# Side-chain substitutions in a nanobody against an ABM domain protein

The target was an ABM (antibiotic biosynthesis monooxygenase) domain-containing protein from Bacillota, and the sequence used may represent only one domain of it.

Target sequence: MKDDFGGYKMTLTIHVYYKGDGDSAIKFAREMLDSGLVEEIRNQKGNLKYEYFLPIEKEGTILLIDQWINQEALDEHHQSKTMQKILDLRKKYHLQMQVERYIEDDSGMPESDKSFIDTGN

The binder was a nanobody of 114 residues. Both chains are numbered sequentially, so positions do not follow a standard antibody scheme.

Starting nanobody: QVQLVETGGGLVQPGGSLRLSCTASGFTSGIRAMTWYRQAPGKQRELVAVIAVRDGESNYTDSVRGRFTISRDNTKNMVYLQMNSLKPEDTAVYYCNVNFGSSWGQGTQVTVSS

Predicted complex (target, then binder):
């Protein structure tokens, strides 16, 4: 059913933890940035976020937070020539991946949670 | 410093139309997604629509699909919600949000009543 499950019609967030030997995952992330592939992905239909992070407690690991407006956008990304370039880079750096998939909370941030959020000012 | 301001609500008859606007200011990180939520009396806030800022791609909850259109002004950090074929069930306070974040405006009341 083309829209009932998407009703979830909700954004999808994917966490990808990359790890390889030594600093291979970090070098991979830098090449993704320097080659322009990250910007290319951010310009793909329905991309809401594509950003790399260094986990403080996991040396040699890179976290990608990858967010899409719906599954159809993610599927188009997976079928793109851009994805093929990403797959080539993953192979070049001999990376292993652990993947987590999340959906957006339909209610948004509750007012009760505001008391636990410092704005820095 | 972060501010979200919703406008355009009002009282309309069933079948009517309204256009909501949201202005976002004070954000230090880039805006990637803008959203509309609504909260009816006695109900939990619910996501209504989302737009990807870079390409304008949008998505909607099922109850509004085909009736509501989210859009944005690339130059002004503004998002709109065009609401057509309004129903009494659409009565709610409507809130915009940025990047699914923790900042909320006061919202704008939409009342659909015969």
């Amino acid at each position: 059913m083309k829209d009932d499950f998407g009703g979830y019609k909700m954004t999808l967030t994917i966490h990808v933890y990359y790890k390889g030997d030594g600093d291979s995952a970090i070098k991979f992330a830098r090449e993704m940035l320097d080659s322009g592939l990250v910007e290319e992905i951010r310009n793909q239909k329905g991309n809401l976020k594509y950003e790399y992070f260094l986990p403080i407690e996991k040396e040699g690991t890179i976290l990608l937070i990858d967010q899409w407006i719906n599954q159809e956008a993610l599927d188009e990304h997976h079928q793109s020539k851009t994805m093929q370039k990403i797959l080539d880079l993953r192979k070049k750096y001999h990376l292993q991946m652990q993947v987590e998939r999340y959906i957006e909370d339909d209610s948004g941030m509750p007012e009760s949670d505001k008391s636990f959020i410092d704005t820095g000012n | 410093q972060v501010q979200l301001v919703e406008t355009g609500g009002g009282l309309v008859q069933p079948g009517g139309s309204l256009r909501l606007s949201c202005t976002a200011s004070g954000f230090t990180s880039g805006i990637r997604a803008m959203t509309w939520y609504r909260q009816a009396p006695g109900k939990q806030r619910e996501l209504v629509a989302v737009i990807a800022v870079r390409d304008g791609e949008s998505n909607y909850t099922d109850s509004v699909r085909g009736r509501f259109t989210i859009s944005r002004d690339n130059t002004k950090n503004m998002v709109y919600l065009q609401m057509n074929s309004l129903k009494p069930e659409d009565t709610a306070v409507y809130y915009c949000n940025v990047n699914f974040g923790s900042s909320w405006g006061q919202g704008t009341q939409v009342t659909v009543s015969s």

The site on the target included a helix bearing Glu39, Arg42 and Asn43, the loop from Gln44 to Asn47, and the strand residues Leu48 and Lys49. In the starting model, the nanobody's CDR2 lay against this helix and loop and against target Ile69, while CDR1 met the strand. CDR3 reached target Thr11, Leu48 and Met109, and framework residues lay along the target segment from Asp106 to Glu111.

All structures, and all verdicts on whether binding rose, fell or held steady, came from computation rather than experiment. Each mutant was built on the current lead, initially the starting nanobody, and compared with it.

## D55S+E57R

The first mutant, D55S+E57R, was expected to hurt binding. In CDR2, Asp55 had rested against target Lys45 and hydrogen-bonded to the backbone of Gly46, while Glu57 had contacted target Lys45, Gly46 and Ile69. The mutant could not be placed reliably on the target. Replacing two acidic residues beside a lysine, one with a positive arginine, may have been unfavorable, but the effects of the two substitutions could not be separated.

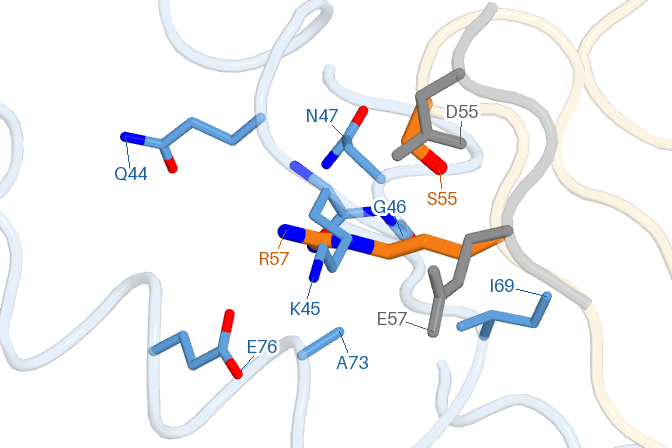
D55S+E57R laid onto the earlier design's pose near target Lys45, Gly46 and Ile69, with old side chains in gray, new ones in orange and target residues in blue. In every panel, a dashed line is a polar contact in that particular model; the text goes by what most predictions agree on, which may be fewer bonds.

## R54S

R54S, also in CDR2, was likewise expected to hurt. Arg54 had formed a salt bridge with target Glu39, lain against Arg42 and hydrogen-bonded to Asn43. No dependable model of the complex emerged with serine, which is uncharged and was probably too short to make these contacts with the helix.

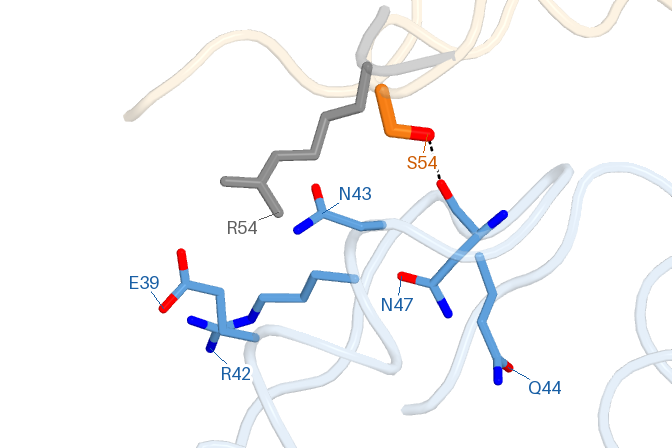
Close-up of R54S with target Glu39, Arg42 and Asn43.

## F100Y+G101Y

Two CDR3 substitutions, F100Y+G101Y, together lowered predicted binding. Phe100 had sat against target Thr11, Leu48 and Glu104, whereas Gly101 had only grazed Met109. The mutant's position on the target was uncertain. An added hydroxyl at 100 or the exchange of a flexible glycine for a large ring could each have been responsible.

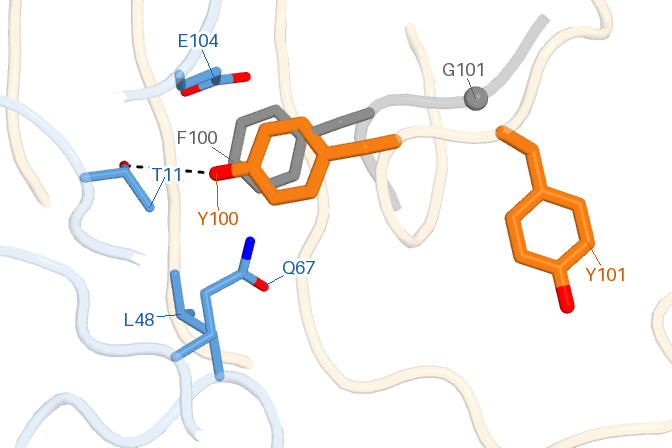
Close-up of F100Y+G101Y with target Thr11, Leu48, Gln67 and Glu104.

## R32L+R54K

The prediction for R32L+R54K was also unfavorable. Arg32 in CDR1 had hydrogen-bonded to the backbone of target Leu48 and lain along Leu48 and Lys49, despite sharing the latter's charge. Leucine removed that like charge but has no side-chain donor. Lysine at 54 kept the charge suited to target Glu39 but lacks arginine's broad hydrogen-bonding group. The pair gave no trustworthy binding arrangement, and neither substitution could be blamed individually.

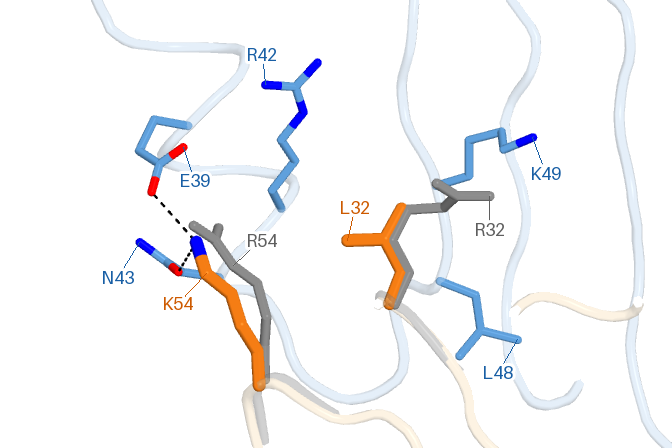
Close-up of R32L+R54K with target Glu39, Arg42, Asn43, Leu48 and Lys49.

## D55Q

D55Q was expected to help, and this mutant became the current lead. Where Asp55 had hydrogen-bonded only to target Gly46, Gln55 bonded to the backbone of Arg42, Gln44, Gly46 and Asn47 and fitted against Asn43, Gln44 and Lys45. Glutamine is longer than aspartate, and its amide can both donate and accept hydrogen bonds, which apparently suited the exposed backbone at the end of the helix. Elsewhere, the nanobody's framework Arg45 gained hydrogen bonds to the backbone of target Ser107 and Met109, although Arg54 now sat close to the like charge of target Arg42.

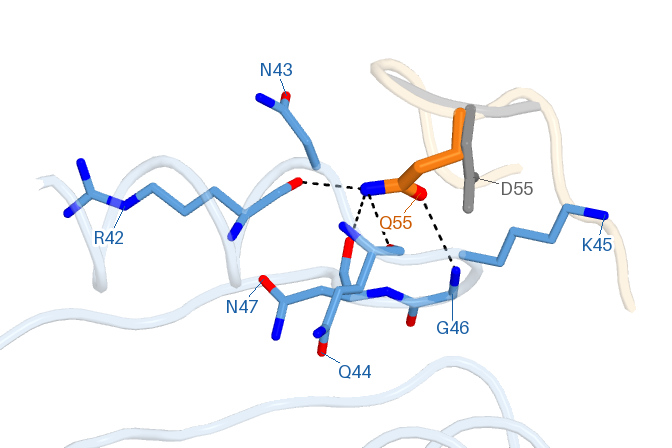
Close-up of D55Q with the target stretch from Arg42 to Asn47.

## V50E

V50E, in CDR2, was expected to hurt. Val50 had made contact with target Thr11 and Ile69. With glutamate, the nanobody adopted a different pose, in which Glu50 only brushed target Arg42 and Asn47. A carboxylate is costly to bury beside an isoleucine, which may explain why the original arrangement was abandoned.

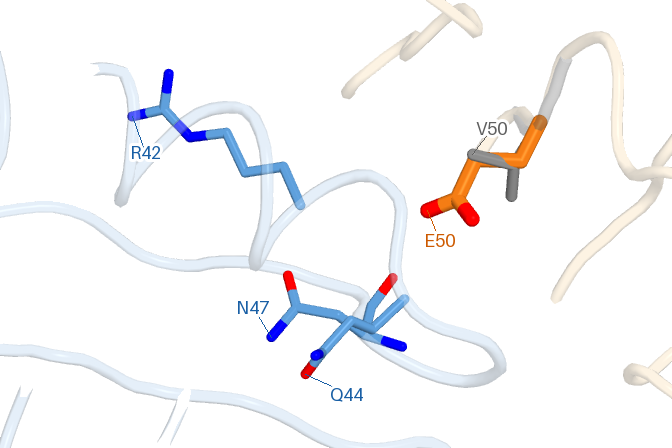
Close-up of V50E with target Arg42, Gln44 and Asn47, the old binder laid onto the new pose.

## R54D

Reversing the charge at position 54 with R54D weakened predicted binding. Asp54 held no persistent contact with the target, so the salt bridge to Glu39 and the hydrogen bond to Asn43 disappeared. Framework Arg45 also lost its newly gained bonds to the target backbone. An acid might have complemented target Arg42, but the arginine's contacts seemed to outweigh any repulsion from that residue.

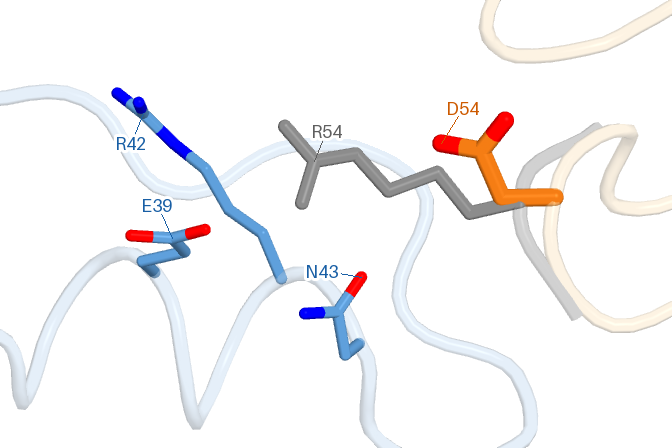
Close-up of R54D with target Glu39, Arg42 and Asn43.

## E57N

E57N was expected to make little difference, and the current lead was retained. Glu57 had been touching target Gly46 and Ile69, whereas Asn57 lay against Lys45 and Gly46 and hydrogen-bonded to the Gly46 backbone. The even exchange suggested that this position did not need a negative charge.

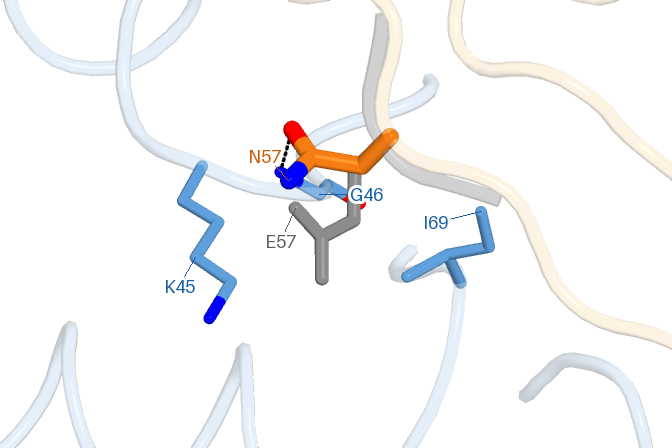
Close-up of E57N with target Lys45, Gly46 and Ile69.

## R54H

Histidine at position 54, in R54H, was expected to hurt. His54 made only marginal contact with target Arg42 and did not engage Glu39 or Asn43. Like serine and aspartate, histidine is shorter than arginine, and it is mostly uncharged at neutral pH. Nanobody Val50 gained contact with target Met10, but this also happened with R54D and E57N and so said little about the substitution.

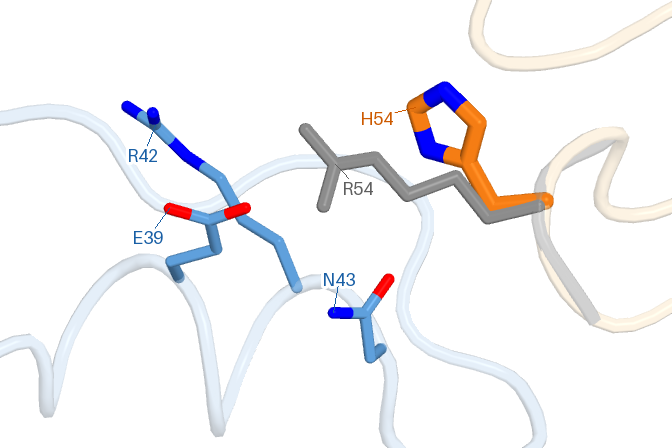
Close-up of R54H with target Glu39, Arg42 and Asn43.

## A33M

Predicted binding was essentially unchanged by A33M, which was not carried forward. Ala33 in CDR1 had scarcely reached target Leu48, and the longer methionine settled against it. However, nanobody Phe100 lost contact with target Leu48 and Gln67, and Val50 traded target Thr11 for Met10. Methionine thus appeared to redistribute the packing without adding to it.

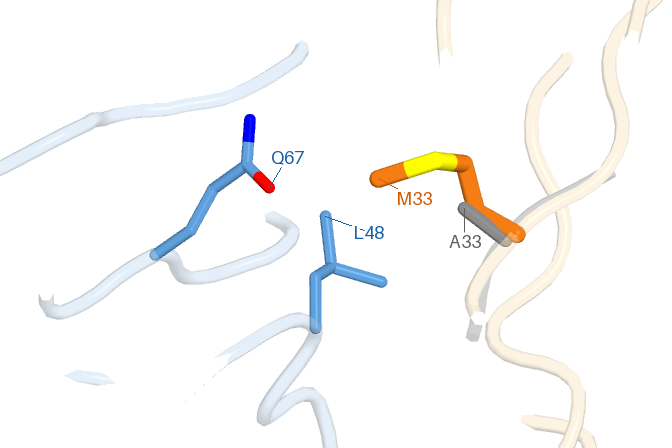
Close-up of A33M with target Leu48 and Gln67.

## N59D

N59D was expected to help, and it joined D55Q in the current lead. Asn59 in CDR2 had hydrogen-bonded to the backbone of target Lys9, Met10 and Ile69. Asp59 bonded instead to target Tyr8 and Asn70, stayed against Met10 and Ile69, and also lay against Tyr8. The tyrosine hydroxyl and asparagine amide are good donors for a carboxylate, and these charge-assisted bonds plausibly outweighed those given up. Nanobody Val50 meanwhile lost contact with target Thr11.

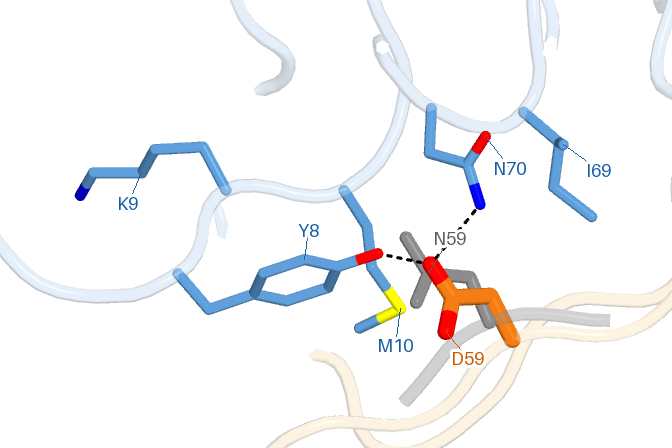
Close-up of N59D with target Tyr8, Lys9, Met10, Ile69 and Asn70.

## A52S+F100Y

A52S+F100Y was expected to hurt severely. Ala52 in CDR2 had lightly touched target Gly46, Asn47, Leu48 and Ile69, and Phe100 had lain against target Thr11, Leu48, Gln67 and Glu104. Each substitution added a hydroxyl in partly nonpolar surroundings, and no reliable complex was obtained. Both mutants containing F100Y had now fared poorly, which cast suspicion on tyrosine, although it was never tested alone.

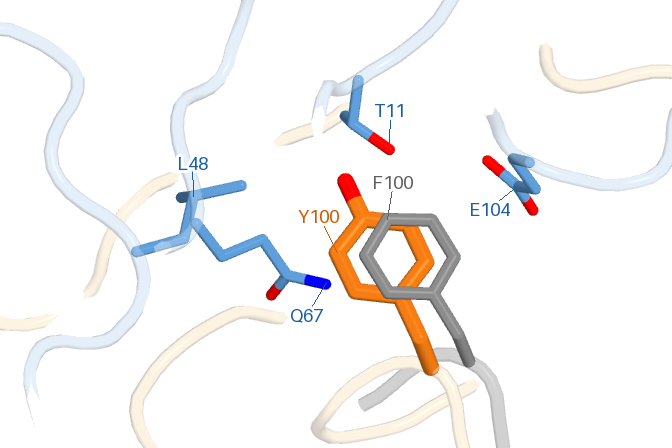
Close-up of F100Y with target Thr11, Leu48, Gln67 and Glu104.

## Q55N

Shortening residue 55 with Q55N caused a large fall in predicted binding. Asn55 kept the hydrogen bonds to the backbone of target Gln44 and Gly46 and the contact with Lys45. It lost the bonds to target Arg42 and Asn47 and no longer fitted against Asn43 and Gln44. Since asparagine carries the same amide on a chain one methylene shorter, glutamine's advantage probably depended on reach.

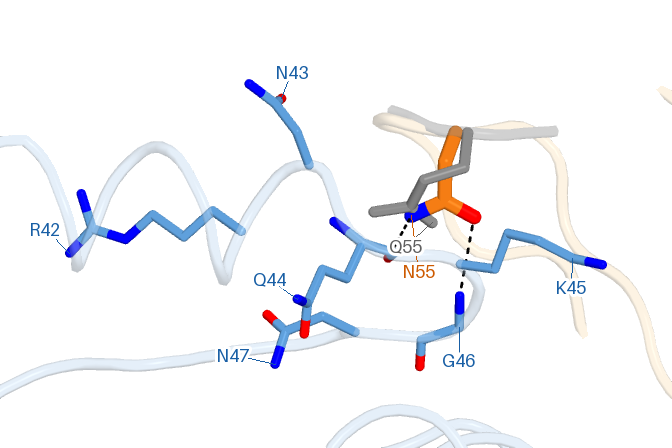
Close-up of Q55N with the target stretch from Arg42 to Asn47.

## S58A

S58A was expected to be neutral and was not retained. Both serine and alanine at this CDR2 position only skimmed target Ile69, so the hydroxyl seemed to contribute little.

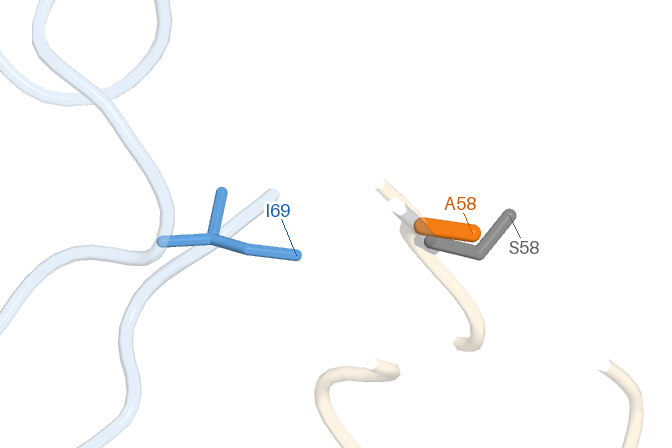
Close-up of S58A with target Ile69.

## E57A+S102I

Together, E57A+S102I were expected to help, and both entered the current lead. Ala57 kept glutamate's contact with target Lys45 but gave up Gly46 and Ile69. In CDR3, Ser102 had been touching only target Met109, whereas Ile102 reached both Met109 and Ile117. Nanobody Trp104 also gained contact with target Glu111, while Phe100 lost Gln67. Placing isoleucine against two hydrophobic residues offered a reasonable explanation, but neither substitution was tested alone, so the gain belonged to the pair.

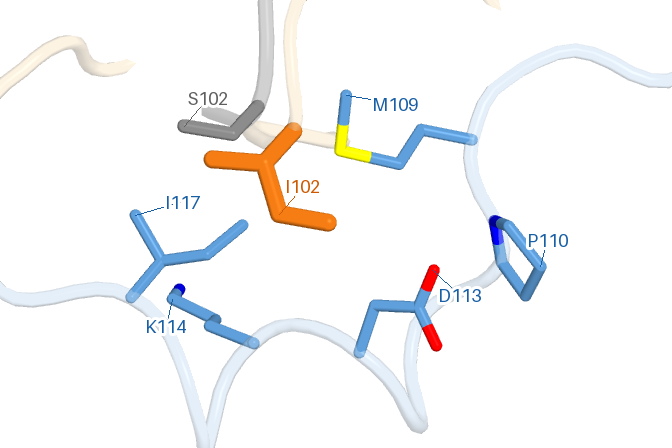
Close-up of S102I with target Met109, Pro110, Asp113, Lys114 and Ile117.

## S58G

S58G left the prediction about where it had been, and the current lead stood. Glycine, like serine, lay at the very edge of contact with target Ile69. Together with S58A, this suggested that the interface did not rely on a side chain here.

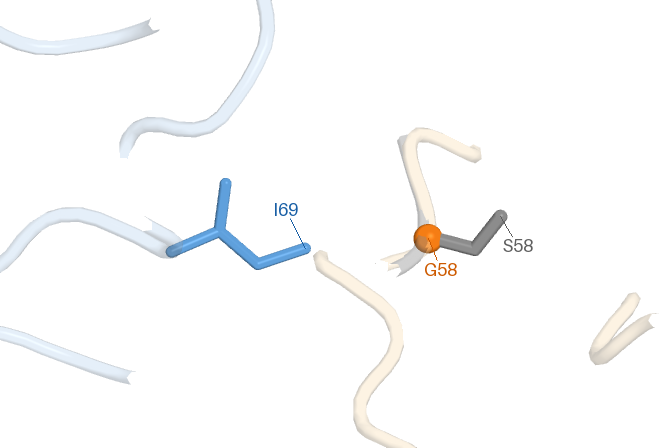
Close-up of S58G with target Ile69.

## The resulting design

The best design overall carried D55Q+E57A+N59D+S102I. It was predicted to bind far better than the starting nanobody, although its modelled interface was only moderately confident.

Final nanobody: QVQLVETGGGLVQPGGSLRLSCTASGFTSGIRAMTWYRQAPGKQRELVAVIAVRQGASDYTDSVRGRFTISRDNTKNMVYLQMNSLKPEDTAVYYCNVNFGISWGQGTQVTVSS

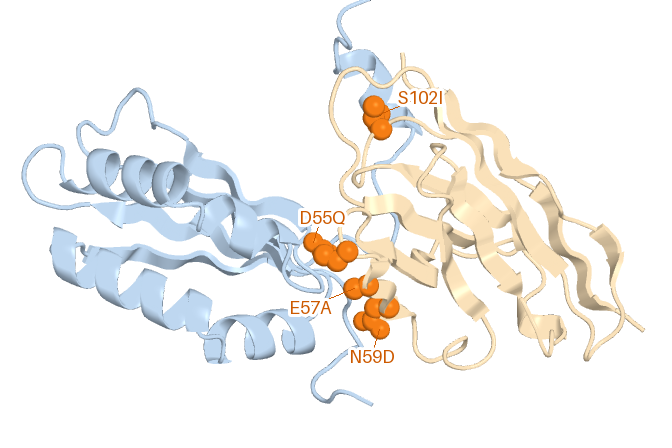
The whole final complex, with the target in pale blue, the nanobody in pale orange and the side chains that differ from the start as orange spheres.

## What the predictions favored

Against this target, the predictions favored precisely placed polar side chains in CDR2. These were arginine at 54 for target Glu39 and Asn43, glutamine at 55 to reach the target backbone between Arg42 and Asn47, and aspartate at 59 for target Tyr8 and Asn70.

Nonpolar residues complemented them: Val50 against target Met10 and Ile69, Phe100 against Thr11 and Leu48, and Ile102 against Met109 and Ile117, the last supported only in combination with Ala57. Nanobody Arg32 bonded to the backbone of target Leu48, though it was never varied alone. The framework residues Tyr37, Arg45, Leu47 and Trp104 held the target segment from Asp106 to Glu111 and were not varied at all. Positions 33, 57 and 58 were more permissive, accepting methionine, asparagine or alanine, and alanine or glycine, respectively.

The predictions argued against replacing Arg54, shortening Gln55 or putting an acid at position 50. More tentatively, because these substitutions appeared only in pairs, they also discouraged tyrosine at 100 or 101, serine at 52, leucine at 32 and arginine at 57.